The binder, a nanobody, covered a mostly helical surface on a DUF4936 domain-containing protein from Betaproteobacteria. Negatively charged glutamates lay there among a tryptophan and small alanines, with an isoleucine on a neighbouring strand.

Target sequence: MPCSYYIYYRVDLATAAASEARIRELLTAVLKTTGVRGRLMKKRNEPNLWMEVYENVANEAKFEWELAEAVEHLKVQELLLPGTPRHIECFQPQ

Starting nanobody: DVQLQASGGGSVQAGGSLRLSCVASQNINSFRWMGWYRQVPGSQRERVALIAGDTPLYAGSVEGRFTISRDNAKNSIYLQMNNLKPEDSAVYYCRALLDRSYWGQGTQVTVSS

Co-folded model of the target and the binder:
Amino acid sequence: MPCSYYIYYRVDLATAAASEARIRELLTAVLKTTGVRGRLMKKRNEPNLWMEVYENVANEAKFEWELAEAVEHLKVQELLLPGTPRHIECFQPQ
Amino acid sequence: DVQLQASGGGSVQAGGSLRLSCVASQNINSFRWMGWYRQVPGSQRERVALIAGDTPLYAGSVEGRFTISRDNAKNSIYLQMNNLKPEDSAVYYCRALLDRSYWGQGTQVTVSS
């Protein structure tokens, strides 16, 4: 069964425009290496909470490996509000 | 606070074998995956193998020669390296993914002709 990934974290609003550009580079890199098109969403009324959504991922191991490489290369962890995590949740249709 | 301790490196002649170990400071079931990377001075760190649950994945250059495995009871993963070649010489690092990547310190593998 394909898994859908919901990845969320808090960013530093002081650098939000640059951070958004970097996340869009991440989405592009992941699409290129995995064929999976991601989306960036932001929580209504909570503008520093962002979510990447990648749906219907067939090869989870390859996807997670490629995502981790892109996250490392683009230094995505540096965009996060200090001391806060990047959460990764994977959901399957029933 | 996640700590990873890699060991098992050493010197071996081409065609030989080595087994690397990586021990985590916490239960490895909590990680999304663990894996091995290697780096030659002056080059970028390159992927070697990963294990996610029971599913291994390998770089093409090591497939058929290397085997990654895990032992949950010992909070460890292993890399069995067979038919070693001089181009396998590198510092090997283990990596675990949870909320972020955690990296072990390297262990040197040297394969002489």

All structures and binding effects described here were computed, and none was measured.

The binder's Trp33, Leu50 and Leu57 gathered around target Trp65, joined by framework residues Tyr37 and Arg47. Binder Arg32, Arg47 and Arg95 formed salt bridges with the glutamates. Each candidate introduced mutations into the binding loops (CDRs) of the running best, initially this starting nanobody, and was compared with it.

## Candidate 1: R32H and R95H

Arg32 in CDR1 paired with target Glu64 and contacted Ile88, while Arg95 in CDR3 bridged target Glu69 and Glu72. Replacing both with histidine was predicted to be very harmful. No reliable binding pose emerged. Histidine is shorter and mostly uncharged, so it probably could not sustain those salt bridges.

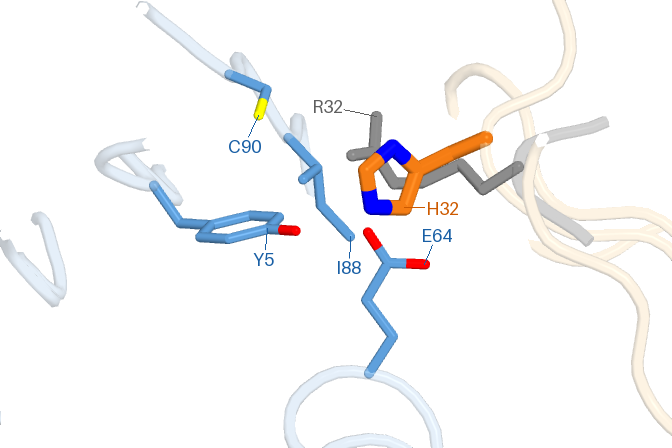
R32H beside target Glu64 and Ile88, with the old side chain gray, the new one orange and target residues blue. In every panel, a dashed line is a polar contact in that particular model; the text follows the consensus of the predictions, so the two can differ.

## Candidate 2: R32Y, L57F and R95S

The same arginines changed along with CDR2's Leu57, which rested against target Ala61, Lys62 and Trp65. The modelled interaction got weaker. In a shifted pose, Tyr32 hydrogen-bonded to target Glu64, Phe57 traded target Lys62 for Glu64, and Ser95 had no lasting partner. Binder Tyr37 also lost its hydrogen bonds. The missing positive charges were a plausible cause.

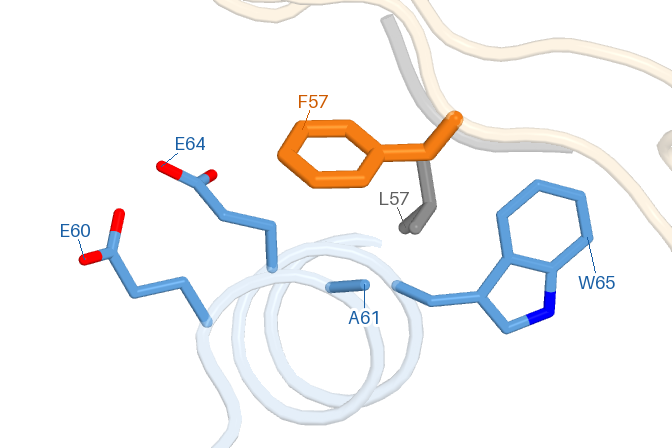
L57F near target Ala61, Glu64 and Trp65, with the old binder superimposed on the new pose.

## Candidate 3: L50I

Leu50 in CDR2 lay against target Trp65. Exchanging it for isoleucine was predicted to be helpful, and this candidate became the running best. Ile50 touched the same residue, so the contacts alone did not explain the gain. Branching closer to the backbone may have suited the tryptophan ring better.

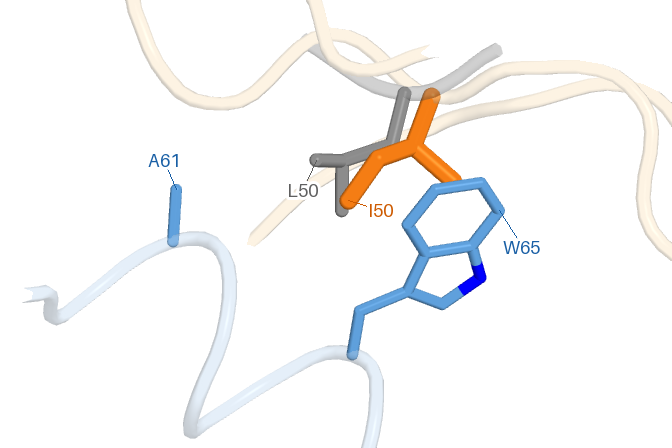
L50I beside target Ala61 and Trp65.

## Candidate 4: W33R and L97M

Trp33 in CDR1 covered target Trp65 and Ala68, whereas Leu97 in CDR3 only grazed target Glu64 and Ala68. With both mutated, the modelled interaction became much weaker. The new side chains both met the helix, but the pose moved and binder Arg32 stopped packing against target Ile88. Flexible chains may have been poor substitutes for a broad, rigid ring.

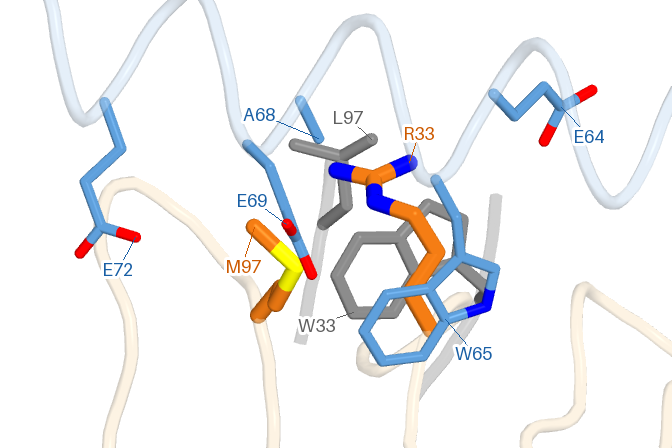
W33R and L97M facing target Glu64, Trp65, Ala68 and Glu69.

## Candidate 5: L97Y and D99N

Both CDR3 residues made only marginal contact, Leu97 with target Glu64 and Ala68, and Asp99 with target Gln77, Pro85 and Arg86. The pair of mutations strengthened the modelled interaction and joined L50I in the running best.

Tyr97 settled against target Ala68 and Ile88, and Asn99 made a backbone hydrogen bond to target Gln77, as Asp99 had in the starting design. The larger ring may have filled space, and removing a negative charge may have suited the acidic surface.

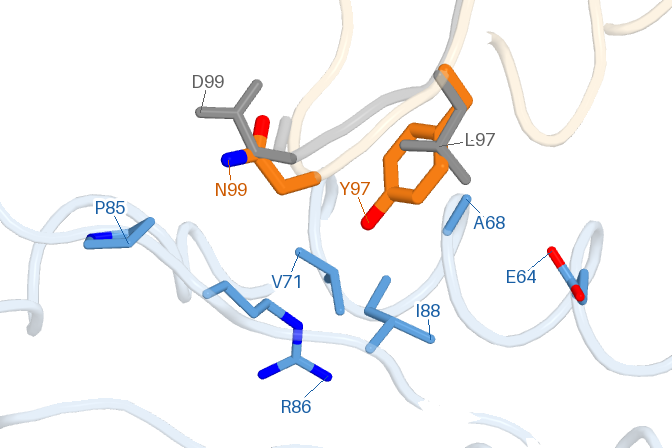
L97Y and D99N near target Ala68, Pro85, Arg86 and Ile88.

## Candidate 6: R32Y

Binder Arg32 held a salt bridge to target Glu64 and leaned on Ile88. Tyrosine here, with no other mutation, was predicted to be very harmful. It still lay against target Ile88 and hydrogen-bonded to its backbone, but the salt bridge was gone, suggesting that charge pairing was arginine's main contribution.

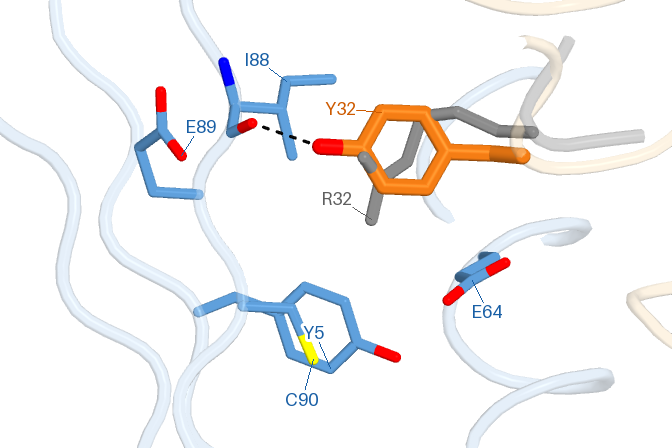
R32Y among target Tyr5, Glu64 and Ile88.

## Candidate 7: L98M and R100K

In CDR3, Leu98 brushed target Ile88 and Arg100 brushed target Gln77. These conservative mutations were predicted to be harmless but brought no gain, so the running best stood. The new side chains remained peripheral, which probably explained the tolerance, although binder Tyr97 lost contact with target Ile88.

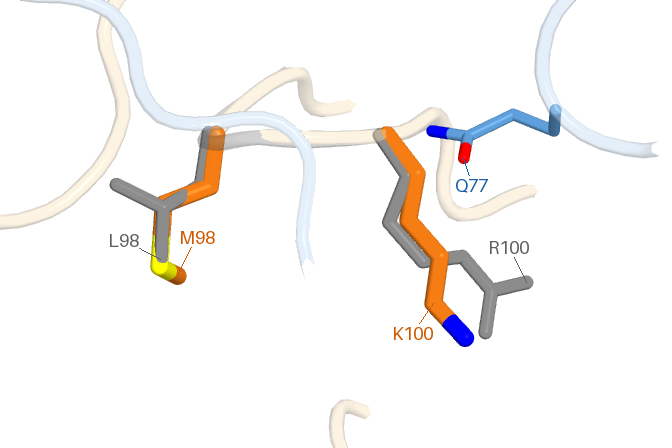
L98M and R100K with target Gln77.

## Candidate 8: I50W and R100S

Binder Ile50 sat against target Trp65, while Arg100 hardly reached target Gln77. A much weaker modelled interaction followed their replacement. Trp50 contacted target Ala61 and Trp65, and Ser100 met target Gln77, but binder Trp33 and Tyr97 lost their hold on target Trp65 and Ala68, respectively. The bulky new ring may have crowded the interface.

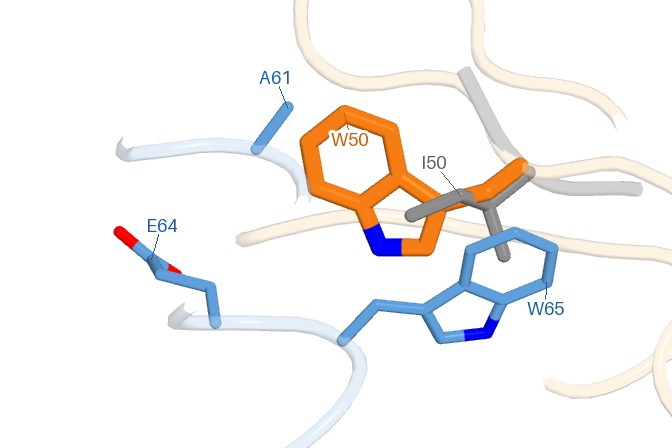
I50W beside target Ala61, Glu64 and Trp65.

## Candidate 9: R95E, L98R and N99L

Within CDR3, Arg95 paired with target Glu69 and Glu72, Leu98 skimmed target Ile88, and Asn99 made a backbone hydrogen bond to target Gln77. The combination was predicted to be very harmful, and the binder could not be placed with confidence. Repulsion between Glu95 and the target's glutamates was a likely contributor.

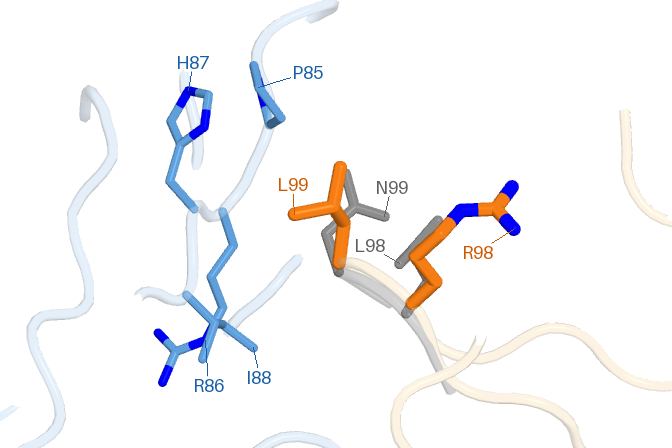
L98R and N99L, overlaid on the earlier pose, near target Pro85, Arg86, His87 and Ile88.

## Candidate 10: W33E and Y58S

Binder Trp33 pressed against target Trp65 and Ala68, while Tyr58 in CDR2 scarcely met that tryptophan. The modelled interaction got far weaker, leaving no dependable pose. Swapping a large nonpolar ring for an acid beside an acidic helix plausibly cost packing and added repulsion, though Y58S may have contributed.

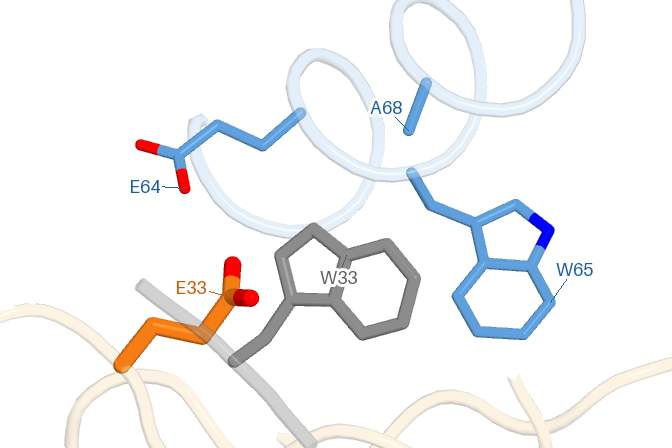
W33E facing target Glu64, Trp65 and Ala68.

## Candidate 11: A52D and R95N

Ala52 in CDR2 lightly touched target Ala61, and binder Arg95 bridged target Glu69 and Glu72. Together the mutations were predicted to be highly harmful. No pose was trustworthy, but both changes made the binder more negative, which probably suited this surface poorly.

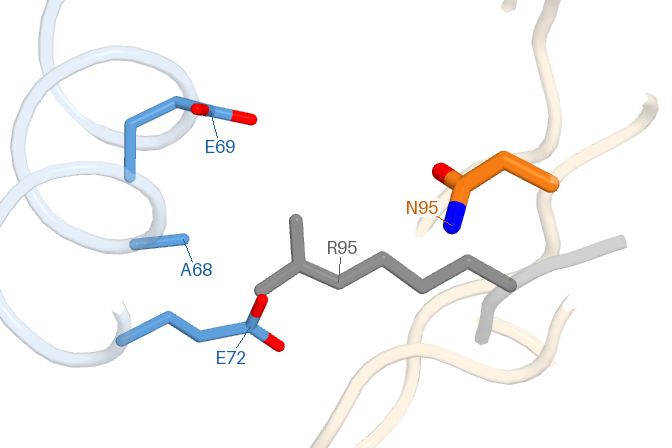
R95N near target Ala68, Glu69 and Glu72.

## Candidate 12: R100M

Binder Arg100 lay just within reach of target Gln77. Methionine left the modelled interaction about the same and was not kept. It touched that glutamine just as faintly, while binder Tyr97 slipped off target Ile88. This arginine had no salt bridge to the target, which may be why its charge seemed dispensable.

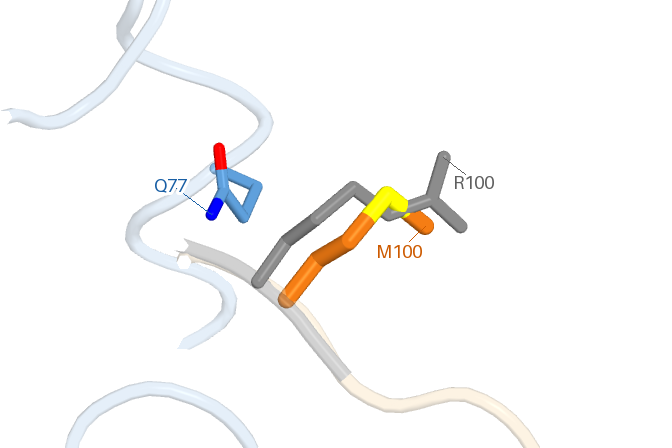
R100M beside target Gln77.

## Candidate 13: L57I and S101P

Binder Leu57 contacted target Ala61, Lys62 and Trp65, and Ser101 in CDR3 grazed target Glu72. The pair of mutations was predicted to be harmful. Ile57 kept the same partners and Pro101 had no steady one. Elsewhere, packing increased on target Glu64 and Ala61, but binder Tyr97 left target Ile88. These contacts gave no clear explanation, although proline may have constrained the loop.

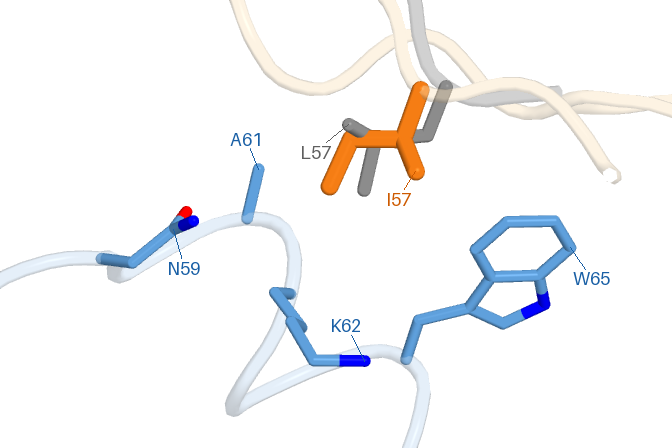
L57I against target Ala61, Lys62 and Trp65.

## Candidate 14: S30T, L57V and R95K

Ser30 in CDR1 had no stable target contact, binder Leu57 rested on target Ala61, Lys62 and Trp65, and binder Arg95 paired with target Glu69 and Glu72. The modelled interaction got stronger, and all three mutations entered the running best.

Lys95 kept both salt bridges, Val57 gave up only target Lys62, and Thr30 stayed disengaged. Binder Ala52 now met target Ala61 and binder Ser101 hydrogen-bonded to target Glu72, although Tyr97 lost target Ile88. Smaller side chains of similar chemistry may have let the loops settle better, but no single mutation could be credited.

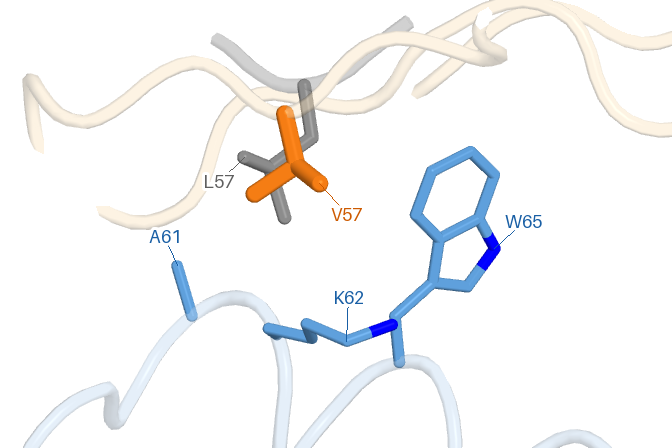
L57V beside target Ala61, Lys62 and Trp65.

## Candidate 15: R32E, Y58S and Y97W

On the binder, Arg32 engaged target Glu64 and Ile88, Tyr58 skimmed target Trp65, and Tyr97 covered target Ala68. Mutating all three was predicted to be very harmful. No convincing pose remained, possibly because an attraction to target Glu64 had become a repulsion.

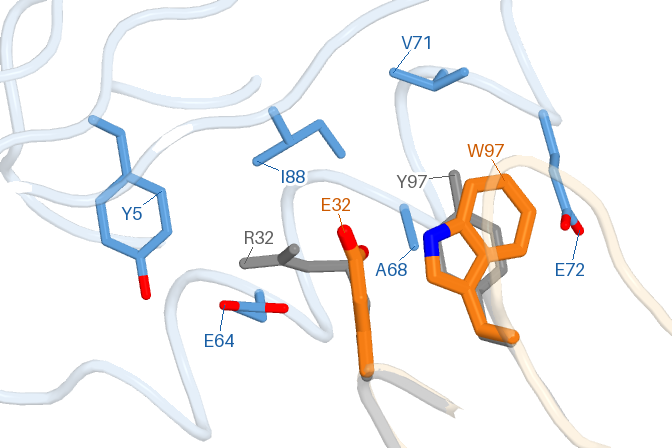
R32E and Y97W, overlaid on the earlier pose, near target Glu64, Ala68 and Ile88.

## Candidate 16: Y97E

Binder Tyr97 lay on target Ala68. With glutamate in its place, the modelled interaction got weaker. Glu97 found no steady partner, and binder Ser101 lost its hydrogen bond to target Glu72. An acid was probably ill suited to covering a nonpolar spot flanked by glutamates.

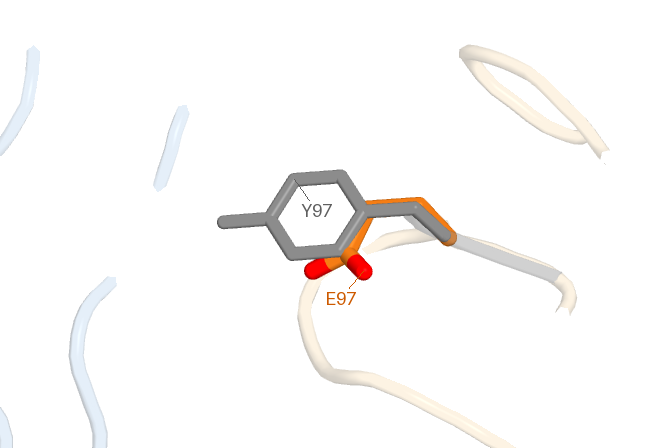
Y97E with the old binder superimposed on the new pose and no target residue close enough to draw.

## Candidate 17: I50L, K95R and L98R

Two mutations restored starting residues at Ile50, which touched target Trp65, and Lys95, which bridged target Glu69 and Glu72. The third replaced Leu98, by now without steady contact. The set was predicted to be very harmful.

Leu50 and Arg95 kept those partners, Arg98 brushed target Ile88, and binder Ala52 lost target Ala61. Such modest changes did not explain so large an effect, though undoing L50I probably contributed.

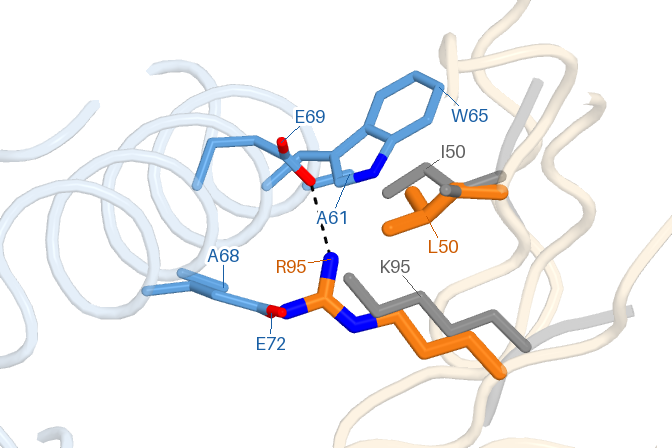
I50L and K95R with target Trp65, Glu69 and Glu72.

## The final design and what the target favored

Candidate 14 was the best overall, carrying S30T, L50I, L57V, R95K, L97Y and D99N. Its predicted interaction was far stronger than that of the starting nanobody.

Final sequence: DVQLQASGGGSVQAGGSLRLSCVASQNINTFRWMGWYRQVPGSQRERVAIIAGDTPVYAGSVEGRFTISRDNAKNSIYLQMNNLKPEDSAVYYCKAYLNRSYWGQGTQVTVSS

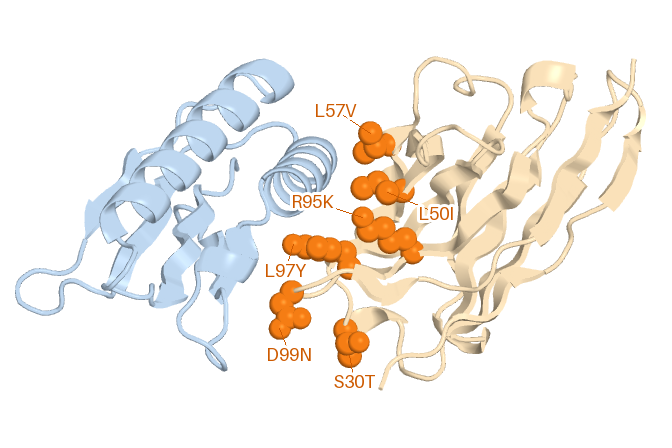
The final complex, with the target pale blue, the binder pale orange and side chains that differ from the start as orange spheres.

The predictions favored a nonpolar center flanked by well-placed positive charges. Binder position 32 did best with arginine facing target Glu64, and position 95 with a positive side chain, lysine in the best design, facing target Glu69 and Glu72. Target Ala61, Trp65 and Ala68 were best covered by aromatic rings at binder positions 33 and 97 and compact branched side chains at 50 and 57. Framework Tyr37 and Arg47, never mutated, completed this core, with hydrogen bonds from binder Asn99 and Ser101 at its edge.

The predictions disfavored combinations that added acids at binder positions 32, 33, 52, 95 or 97, removed the salt bridges, replaced Trp33 or put a bulky ring at 50. Positive charge appeared useful where it had an acidic partner, since it was dispensable at position 100, and both candidates adding it at 98 fared poorly.